A leucine on a loop of the target, flanked by a valine and a glycine, offered a greasy foothold in a site otherwise rich in lysine and arginine. The target was a bacterial DUF2147 domain-containing protein, and the binder was a helical miniprotein of 89 residues.

Target sequence: MKKIFTFILLMASLMGTAFSQNALNEKGDNIIGIYLGTQGEDQFKAQFTKQNDGTYQCQIIWLEKDRDANGNKLLDVKNPDKSLRNVPCDQIVVISGLKYDAEKQRWGDTKIYDPQRGIKAKVTGEFTKDGQLKLRGSVLGIGESVYWKKIK

Starting binder sequence: MDEEKYKKIIVEAIKILKKIEENSKDEDIIDEISNIINALEVYLDGISSSDGLTEEEREELLDEENILFLISIALSAEEFVKKFDKAAQ

Modelled complex:
């Protein structure tokens, strides 16, 4: 009786800790850094920084393929805001106003801009057990996840 | 890809989305629907006008996979809003 009861409590406690194993999710500022991602066959780098209002911003800072065949910089031509279509793709701010939720141990409460589709999606972020940043974007409940490697 | 086929589908998708937007009282749904409409209008403009784009820019803009993704979201919107509206009543 006593040994069986103790074993059950240990199993429940162990399962609870298995869902929150990555220490990077314990502090909002741990998202700050430079990340390596992939778009098709090409790589890019994105940088999270903390803003004066305590939120986080993510900006593209490097593209492996940053020019077309004529040597012209790739531009944000799918942006629904026509005034932003001349922004070089290696300078696009893809997330603004990202907040950290300490209770849920994840980032969210904003949108990520997808320049390949010209659409914004509700975004959440969390680190996986192996230390990649998982970003889940969704539009009307339809979602996709991408995994970025923190390199700095 | 068959540009006239996709043009017709995009126009119809936008009509459906605008009707949903007009009938919704939920600010989040209106914002999401407007977001999808704006993205679809970029593709519609690209199909209808080639004068402002280089050939490479047009080929990148008119990616069939991305168009199909947006169409699939637009087609799902009516069912999503029906579910939300019934739950809110």
């Amino acid at each position: 009786m006593k040994k069986i009861f103790t074993f059950i409590l240990l199993m429940a406690s162990l399962m609870g800790t298995a869902f929150s194993q990555n220490a990077l999710n314990e502090k909002g500022d741990n998202i700050i850094g430079i990340y390596l991602g992939t778009q098709g066959e090409d790589q890019f780098k994105a940088q999270f920084t903390k803003q004066n209002d305590g939120t986080y911003q993510c900006q593209i800072i490097w593209l492996e393929k940053d020019r077309d065949a004529n040597g012209n910089k790739l531009l944000d031509v799918k942006n629904p805001d026509k005034s932003l279509r001349n922004v070089p793709c290696d300078q696009i701010v893809v997330i603004s106003g990202l907040k950290y939720d300490a209770e849920k141990q994840r980032w969210g409460d904003t949108k990520i801009y997808d320049p390949q589709r010209g659409i914004k999606a509700k975004v959440t972020g969390e680190f996986t057990k192996d230390g990649q940043l998982k970003l889940r974007g969704s539009v009307l409940g339809i979602g996709e996840s991408v995994y970025w490697k923190k390199i700095k | 890809m068959d540009e006239e086929k996709y043009k017709k589908i995009i126009v119809e998708a936008i009509k459906i989305l605008k009707k949903i937007e007009e009938n919704s009282k939920d600010e989040d749904i209106i914002d999401e629907i407007s977001n999808i409409i704006n993205a679809l209008e970029v593709y519609l403009d690209g199909i209808s006008s080639s004068d402002g784009l280089t050939e490479e820019e047009r080929e990148e803009l008119l990616d069939e996979e991305n168009i199909l993704f947006l169409i699939s979201i637009a087609l799902s919107a009516e069912e999503f809003v029906k579910k939300f509206d019934k739950a809110a009543q």

Every structure and effect described here was computed, and none was confirmed by experiment. The starting design met the target with helices 2, 3 and 4. A script chose substitutions in the binder, and each mutant was compared with the parent sequence, meaning the best design up to that point.

The first mutant, E60L, replaced a helix 3 glutamate whose backbone hydrogen-bonded to target K78. The substitution was predicted to be tolerated, with no clear gain, and the parent sequence stayed. L60 only grazed target L74 and K78, while small contacts shifted elsewhere. Since the original bond came from the backbone, the glutamate side chain may have contributed little.

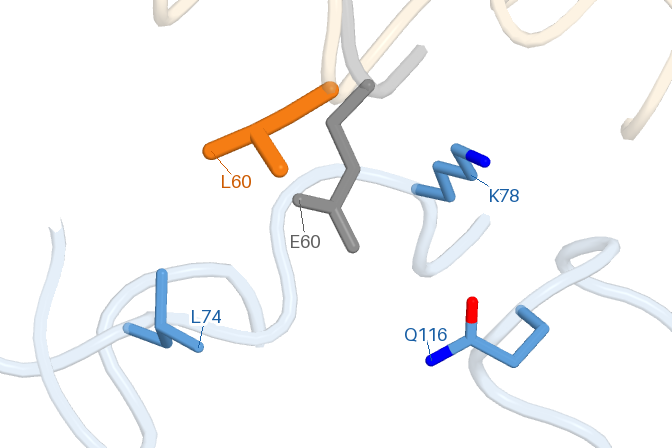
E60L beside target L74, K78 and Q116, with the old side chain in gray, the new one in orange and target residues in blue. Throughout, dashed lines are the polar contacts of just the one model drawn; the discussion ignores those that don't recur across predictions.

I36L/V42T changed two residues of helix 2: I36 had packed against target V139 and L140, and V42 against K78 and P80. Predicted affinity increased, and this mutant became the parent sequence. L36 now leaned on target I119, while T42 stayed against K78 and hydrogen-bonded to R85. Binder I33 also reached target L140, and binder Y43 settled against R117 and bonded to its backbone. Threonine offers a hydroxyl in a valine-like shape, which may suit this polar patch, though either substitution could have driven the gain.

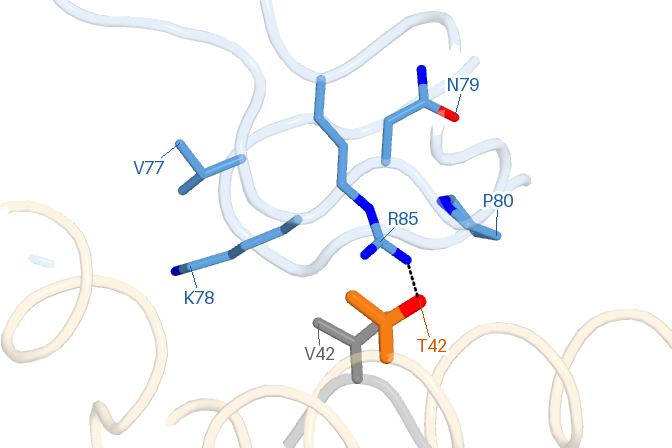
V42T with target K78, P80 and R85.

In T42S/D45E, the threonine touching target K78 and R85 was trimmed, and a helix 2 aspartate paired with target K82 was lengthened. The predicted effect was negative. S42 kept the bond to R85 but no longer packed on K78, and binder Y43 lost its packing on target R117. E45 formed salt bridges with both K82 and R85, so the extra charge pairing apparently did not make up for the looser fit.

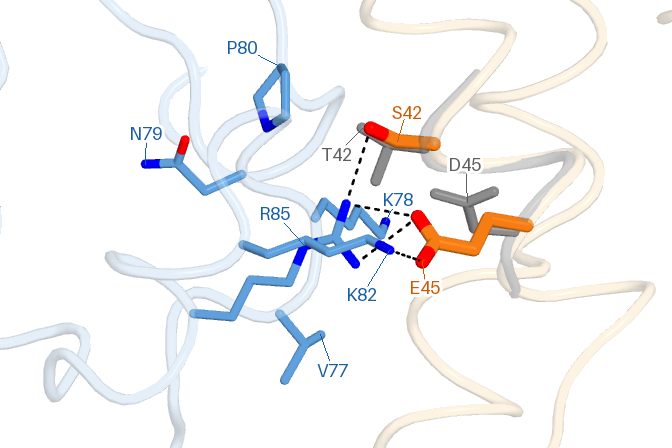
T42S/D45E with target K78, P80, K82 and R85.

E32R/A77L involved helices 2 and 4. E32 had packed on target K122 and L140, forming a salt bridge with the lysine and a hydrogen bond to the leucine's backbone, whereas A77 had just brushed L140. The pair was predicted to be severely damaging, and no reliable binding pose emerged. An arginine facing K122 would replace attraction with repulsion, and a leucine might crowd L140, but neither explanation was tested alone.

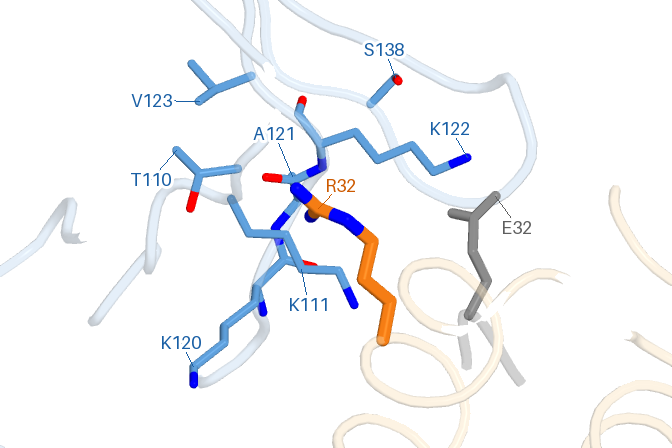
E32R laid onto the parent's pose, near target K111, K120 and K122.

The mutant L36N/N66A altered the leucine resting on target I119 and a helix 4 asparagine that lay against R117 and bonded to the backbone of Q116. Predicted affinity decreased sharply, and the binder could not be placed with confidence. Putting a polar amide against a hydrophobic patch and removing a hydrogen-bonding side chain were both plausible costs.

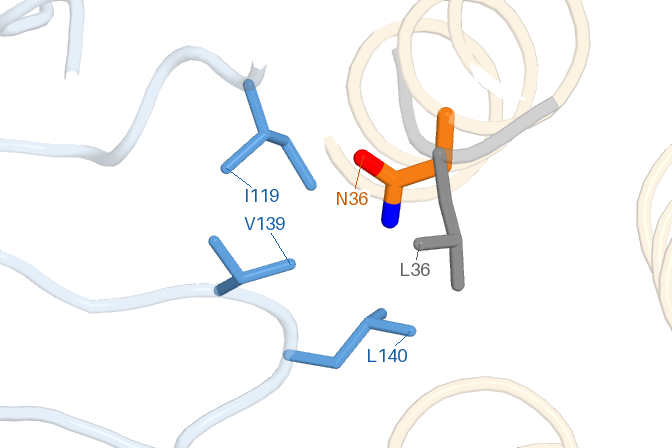
L36N superimposed on the parent's pose, with target I119, V139 and L140.

T42L exchanged only the threonine that packed on target K78 and bonded to R85. The modelled interface deteriorated greatly. L42 still touched K78 but could not bond to R85. Further off, binder A39 left target I119, and binder Y43 lost its bond to the R117 backbone. The larger side chain probably displaced helix 2, suggesting that this position had little spare room.

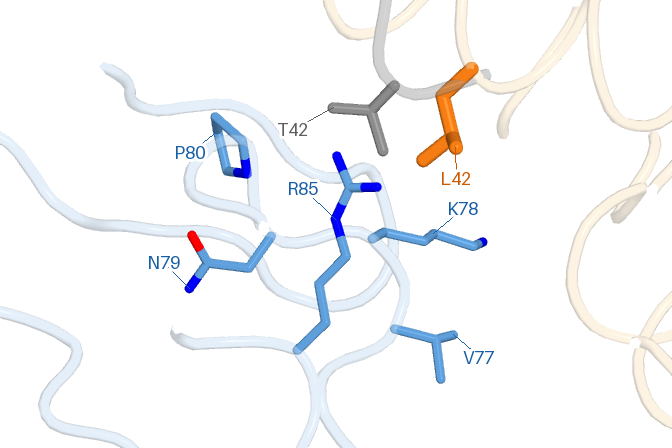
T42L among target K78, P80 and R85.

E32N/F69Q combined a change to the glutamate contacting target K122 and L140 with one to a helix 4 phenylalanine lying against R117. It was predicted to destabilize the complex profoundly, leaving no trustworthy pose. Asparagine lacks the charge and reach of glutamate, and glutamine lacks a ring to lay against arginine, so two parts of the interface may have weakened at once.

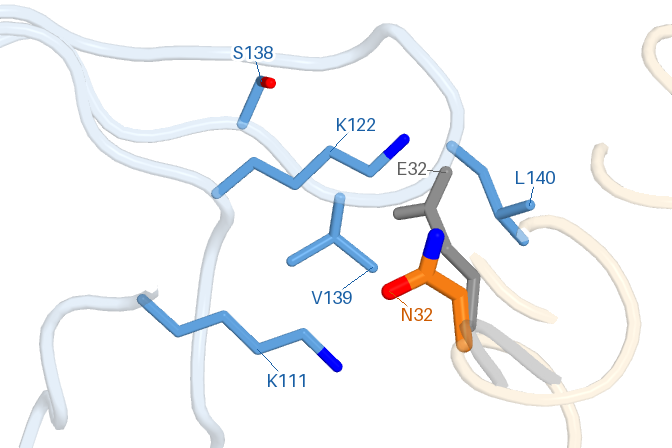
E32N placed on the parent's pose, beside target K122, V139 and L140.

N35W/E60W introduced two tryptophans. On helix 2, N35 had packed on target K120 and bonded to its backbone, while E60 had made its backbone bond to K78. The predicted effect was strongly negative. Both rings found partners, with W35 touching target P80, I119 and K120, and W60 touching V77, K78 and Q116. However, binder A39 came away from I119 and binder Y43 from R117. The added bulk seemed to gain contacts at the expense of the existing fit.

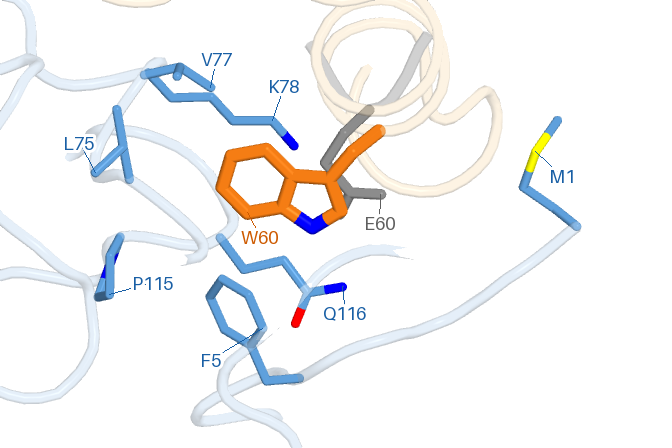
E60W with target V77, K78 and Q116.

D63N removed the charge from a binder loop residue that had no consistent target contact. Predicted affinity was essentially unchanged, and the substitution was not kept. N63 only skimmed target K78, so in this parent sequence the position appeared to matter little.

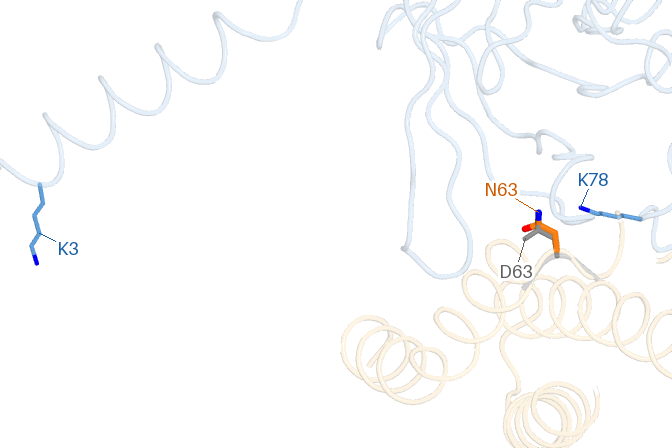
D63N with target K3 and K78.

N35D gave a negative charge to the asparagine that lay on target K120 and bonded to its backbone. It was predicted to be highly advantageous and was carried forward into the parent sequence. D35 still packed on K120, but traded the backbone bond for a salt bridge with target K111, already the partner of binder D31. Aspartate is almost the same shape as asparagine, so it probably complemented these lysines without demanding more space.

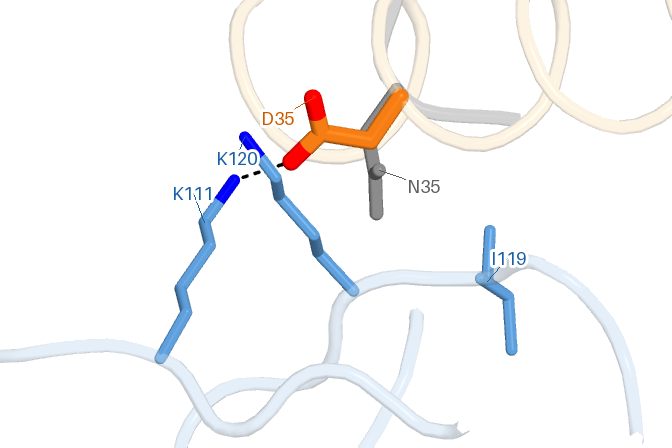
N35D with target K111, I119 and K120.

F69Q was then tried alone, replacing the ring that rested on target R117. Predicted affinity decreased. Q69 hydrogen-bonded to R117, but this was apparently a poorer arrangement than an aromatic face against the arginine, where packing and cation–π attraction can both contribute.

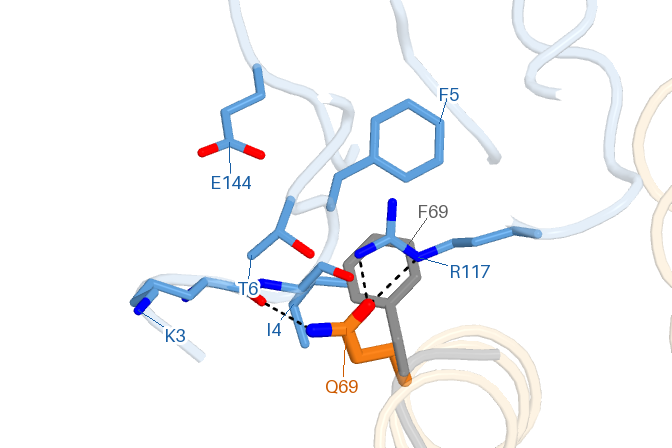
F69Q with target R117 and E144.

E60D/A77K shortened the glutamate whose backbone bonded to target K78 and enlarged the alanine at the edge of target L140. The modelled interface deteriorated. D60 preserved the backbone bond, and binder K77 packed on L140 and bonded to its backbone, but binder F80 lost its hold on target L140 and G141. The lysine may have displaced a more useful hydrophobic contact, although its effect was not isolated.

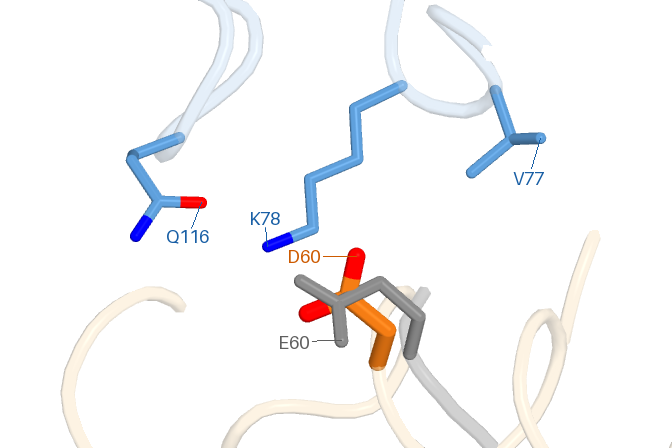
E60D beside target V77, K78 and Q116.

D31E/D45A changed two helix 2 aspartates: D31 formed a salt bridge with target K111, and D45 by now only grazed K82. The pair was predicted to be damaging. E31 kept the salt bridge and added packing on K111, while A45 made no lasting contact. These contacts did not readily explain the loss, though a more flexible side chain or less negative charge could have contributed.

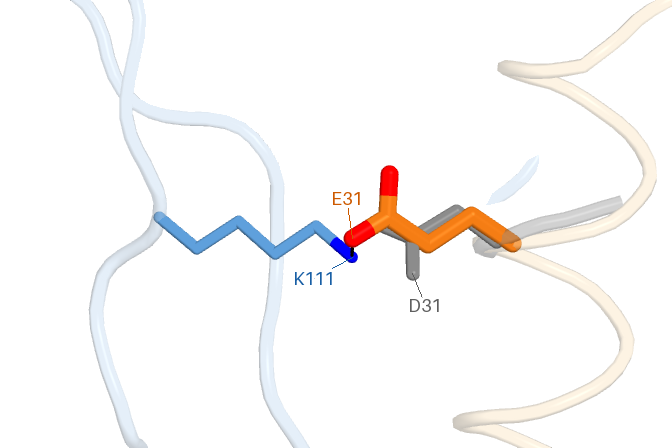
D31E with target K111.

E32G removed the side chain that packed on target K122 and L140 and bonded to the L140 backbone. This was predicted to destabilize the complex. G32 scarcely reached V139 and L140, binder D35 slipped off target K120, and binder I73 left L140. A new salt bridge from binder D28 to target K122 did not compensate. The glutamate probably helped seat its neighbours, and glycine may also have loosened the helix.

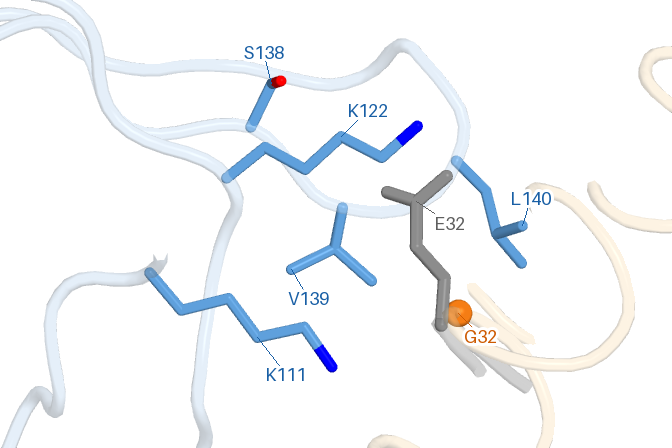
E32G with target K122, V139 and L140.

L53F/E60A altered a loop leucine that just brushed target V77, together with the glutamate whose backbone bonded to K78. The modelled interface improved, and both substitutions entered the parent sequence. F53 lay against target R85, as did binder E57, while A60 packed on K78 and binder D63 formed a salt bridge with that lysine. Binder T42 moved from K78 to P80, and binder L36 came off I119. A ring against arginine and a small residue that made room around K78 were both plausible benefits, but they could not be separated.

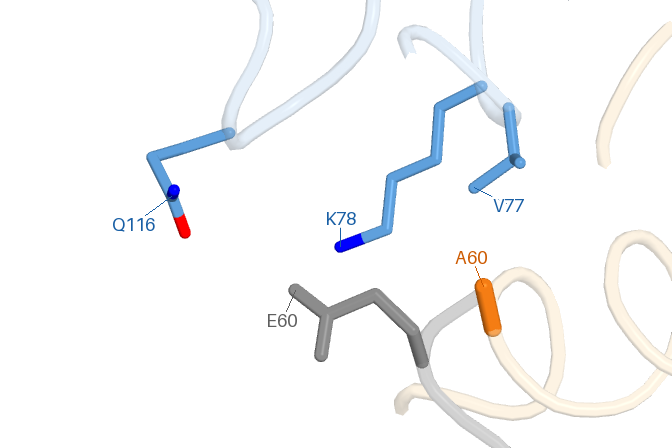
E60A with target V77, K78 and Q116.

D35E/L61E lengthened the aspartate contacting target K111 and K120 and put a charge in place of a helix 3 leucine packed on K78. Predicted affinity fell steeply. E35 retained the salt bridge and E61 still touched K78, yet binder F53 left target R85, and binder Y43 lost its bond to the R117 backbone. The longer acid may have shifted helix 2, or the hydrocarbon stem of K78 may have needed a nonpolar partner. Adding negative charge was evidently not enough, even on this basic surface.

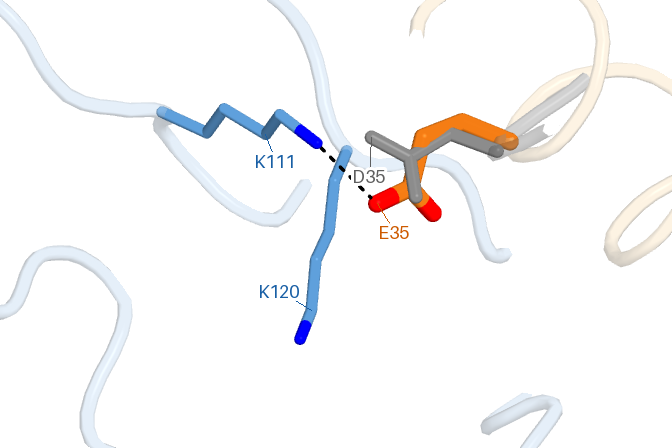
D35E with target K111 and K120.

Y43N replaced the helix 2 tyrosine that packed on target R117 and bonded to its backbone. The substitution was predicted to be very damaging. N43 made no steady contact with the target, and binder T42, E57 and A60 lost their packing on target P80, R85 and K78, respectively. Asparagine was probably too short to span the gap, and the spread of the changes suggested that the tyrosine helped orient the binder.

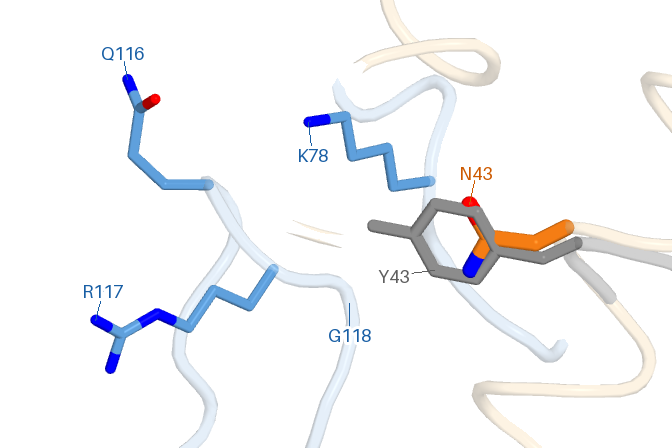
Y43N with target K78, Q116, R117 and G118.

T54S trimmed a binder loop threonine that had no regular contact with the target. It was predicted to be tolerated but brought no clear benefit, so the parent sequence was retained. S54 also stayed clear of the target, consistent with a conservative change outside the interface.

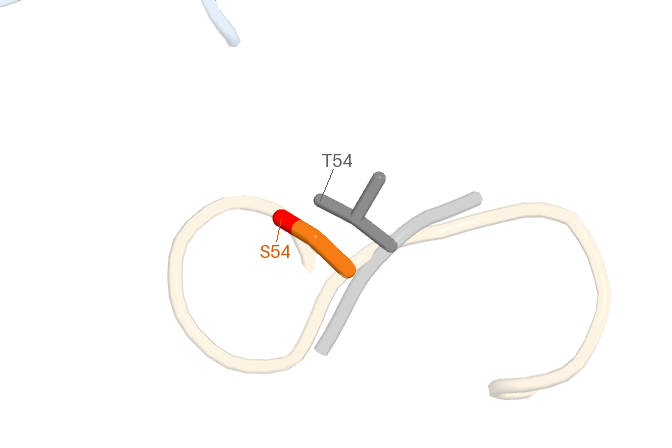
T54S, with no target residue near enough to be drawn.

The best design overall carried N35D/I36L/V42T/L53F/E60A. Its interface was modelled with confidence, and its predicted affinity was far higher than that of the starting design.

Final binder sequence: MDEEKYKKIIVEAIKILKKIEENSKDEDIIDEISDLINALETYLDGISSSDGFTEEEREALLDEENILFLISIALSAEEFVKKFDKAAQ

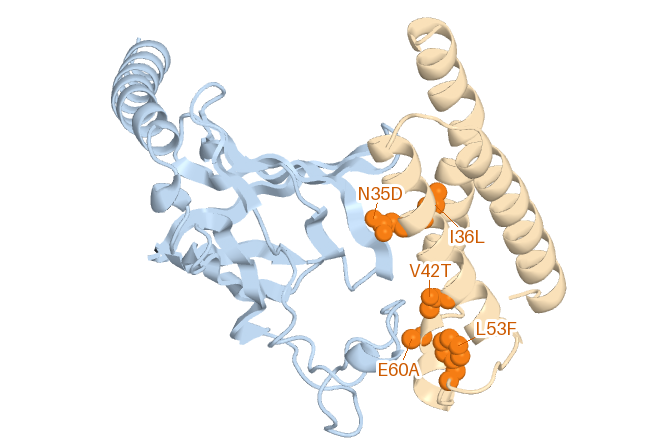
The final complex, with the target in pale blue, the binder in pale orange and the side chains that differ from the start as orange spheres.

For this target, the predictions favored acids of the right length facing its lysines: aspartates at binder positions 31 and 35 for target K111, and glutamate at 32 between K122 and the L140 backbone. They favored aromatic rings against its arginines, with binder Y43 and F69 on R117 supported by single substitutions, and F53 on R85 supported only as part of a pair. Binder N66 also reached the backbone of target Q116.

Nonpolar side chains supplied the rest of the favored fit. Binder I33, I73 and F80 gathered around target L140, binder A39 and L70 covered I119, and binder A60 and L61 lay along K78, whose charge was met by binder D63. Position 42 did best with a compact, branched threonine beside target P80.

The predictions argued against leucine at 42, glycine at 32 and small polar replacements for the rings at 43 and 69. Paired substitutions also cast doubt on bulk at 35 or 77, positive charge at 32, and polar residues at 36 or 61. Throughout, a new salt bridge or hydrogen bond was a poor trade when it came with the loss of established packing.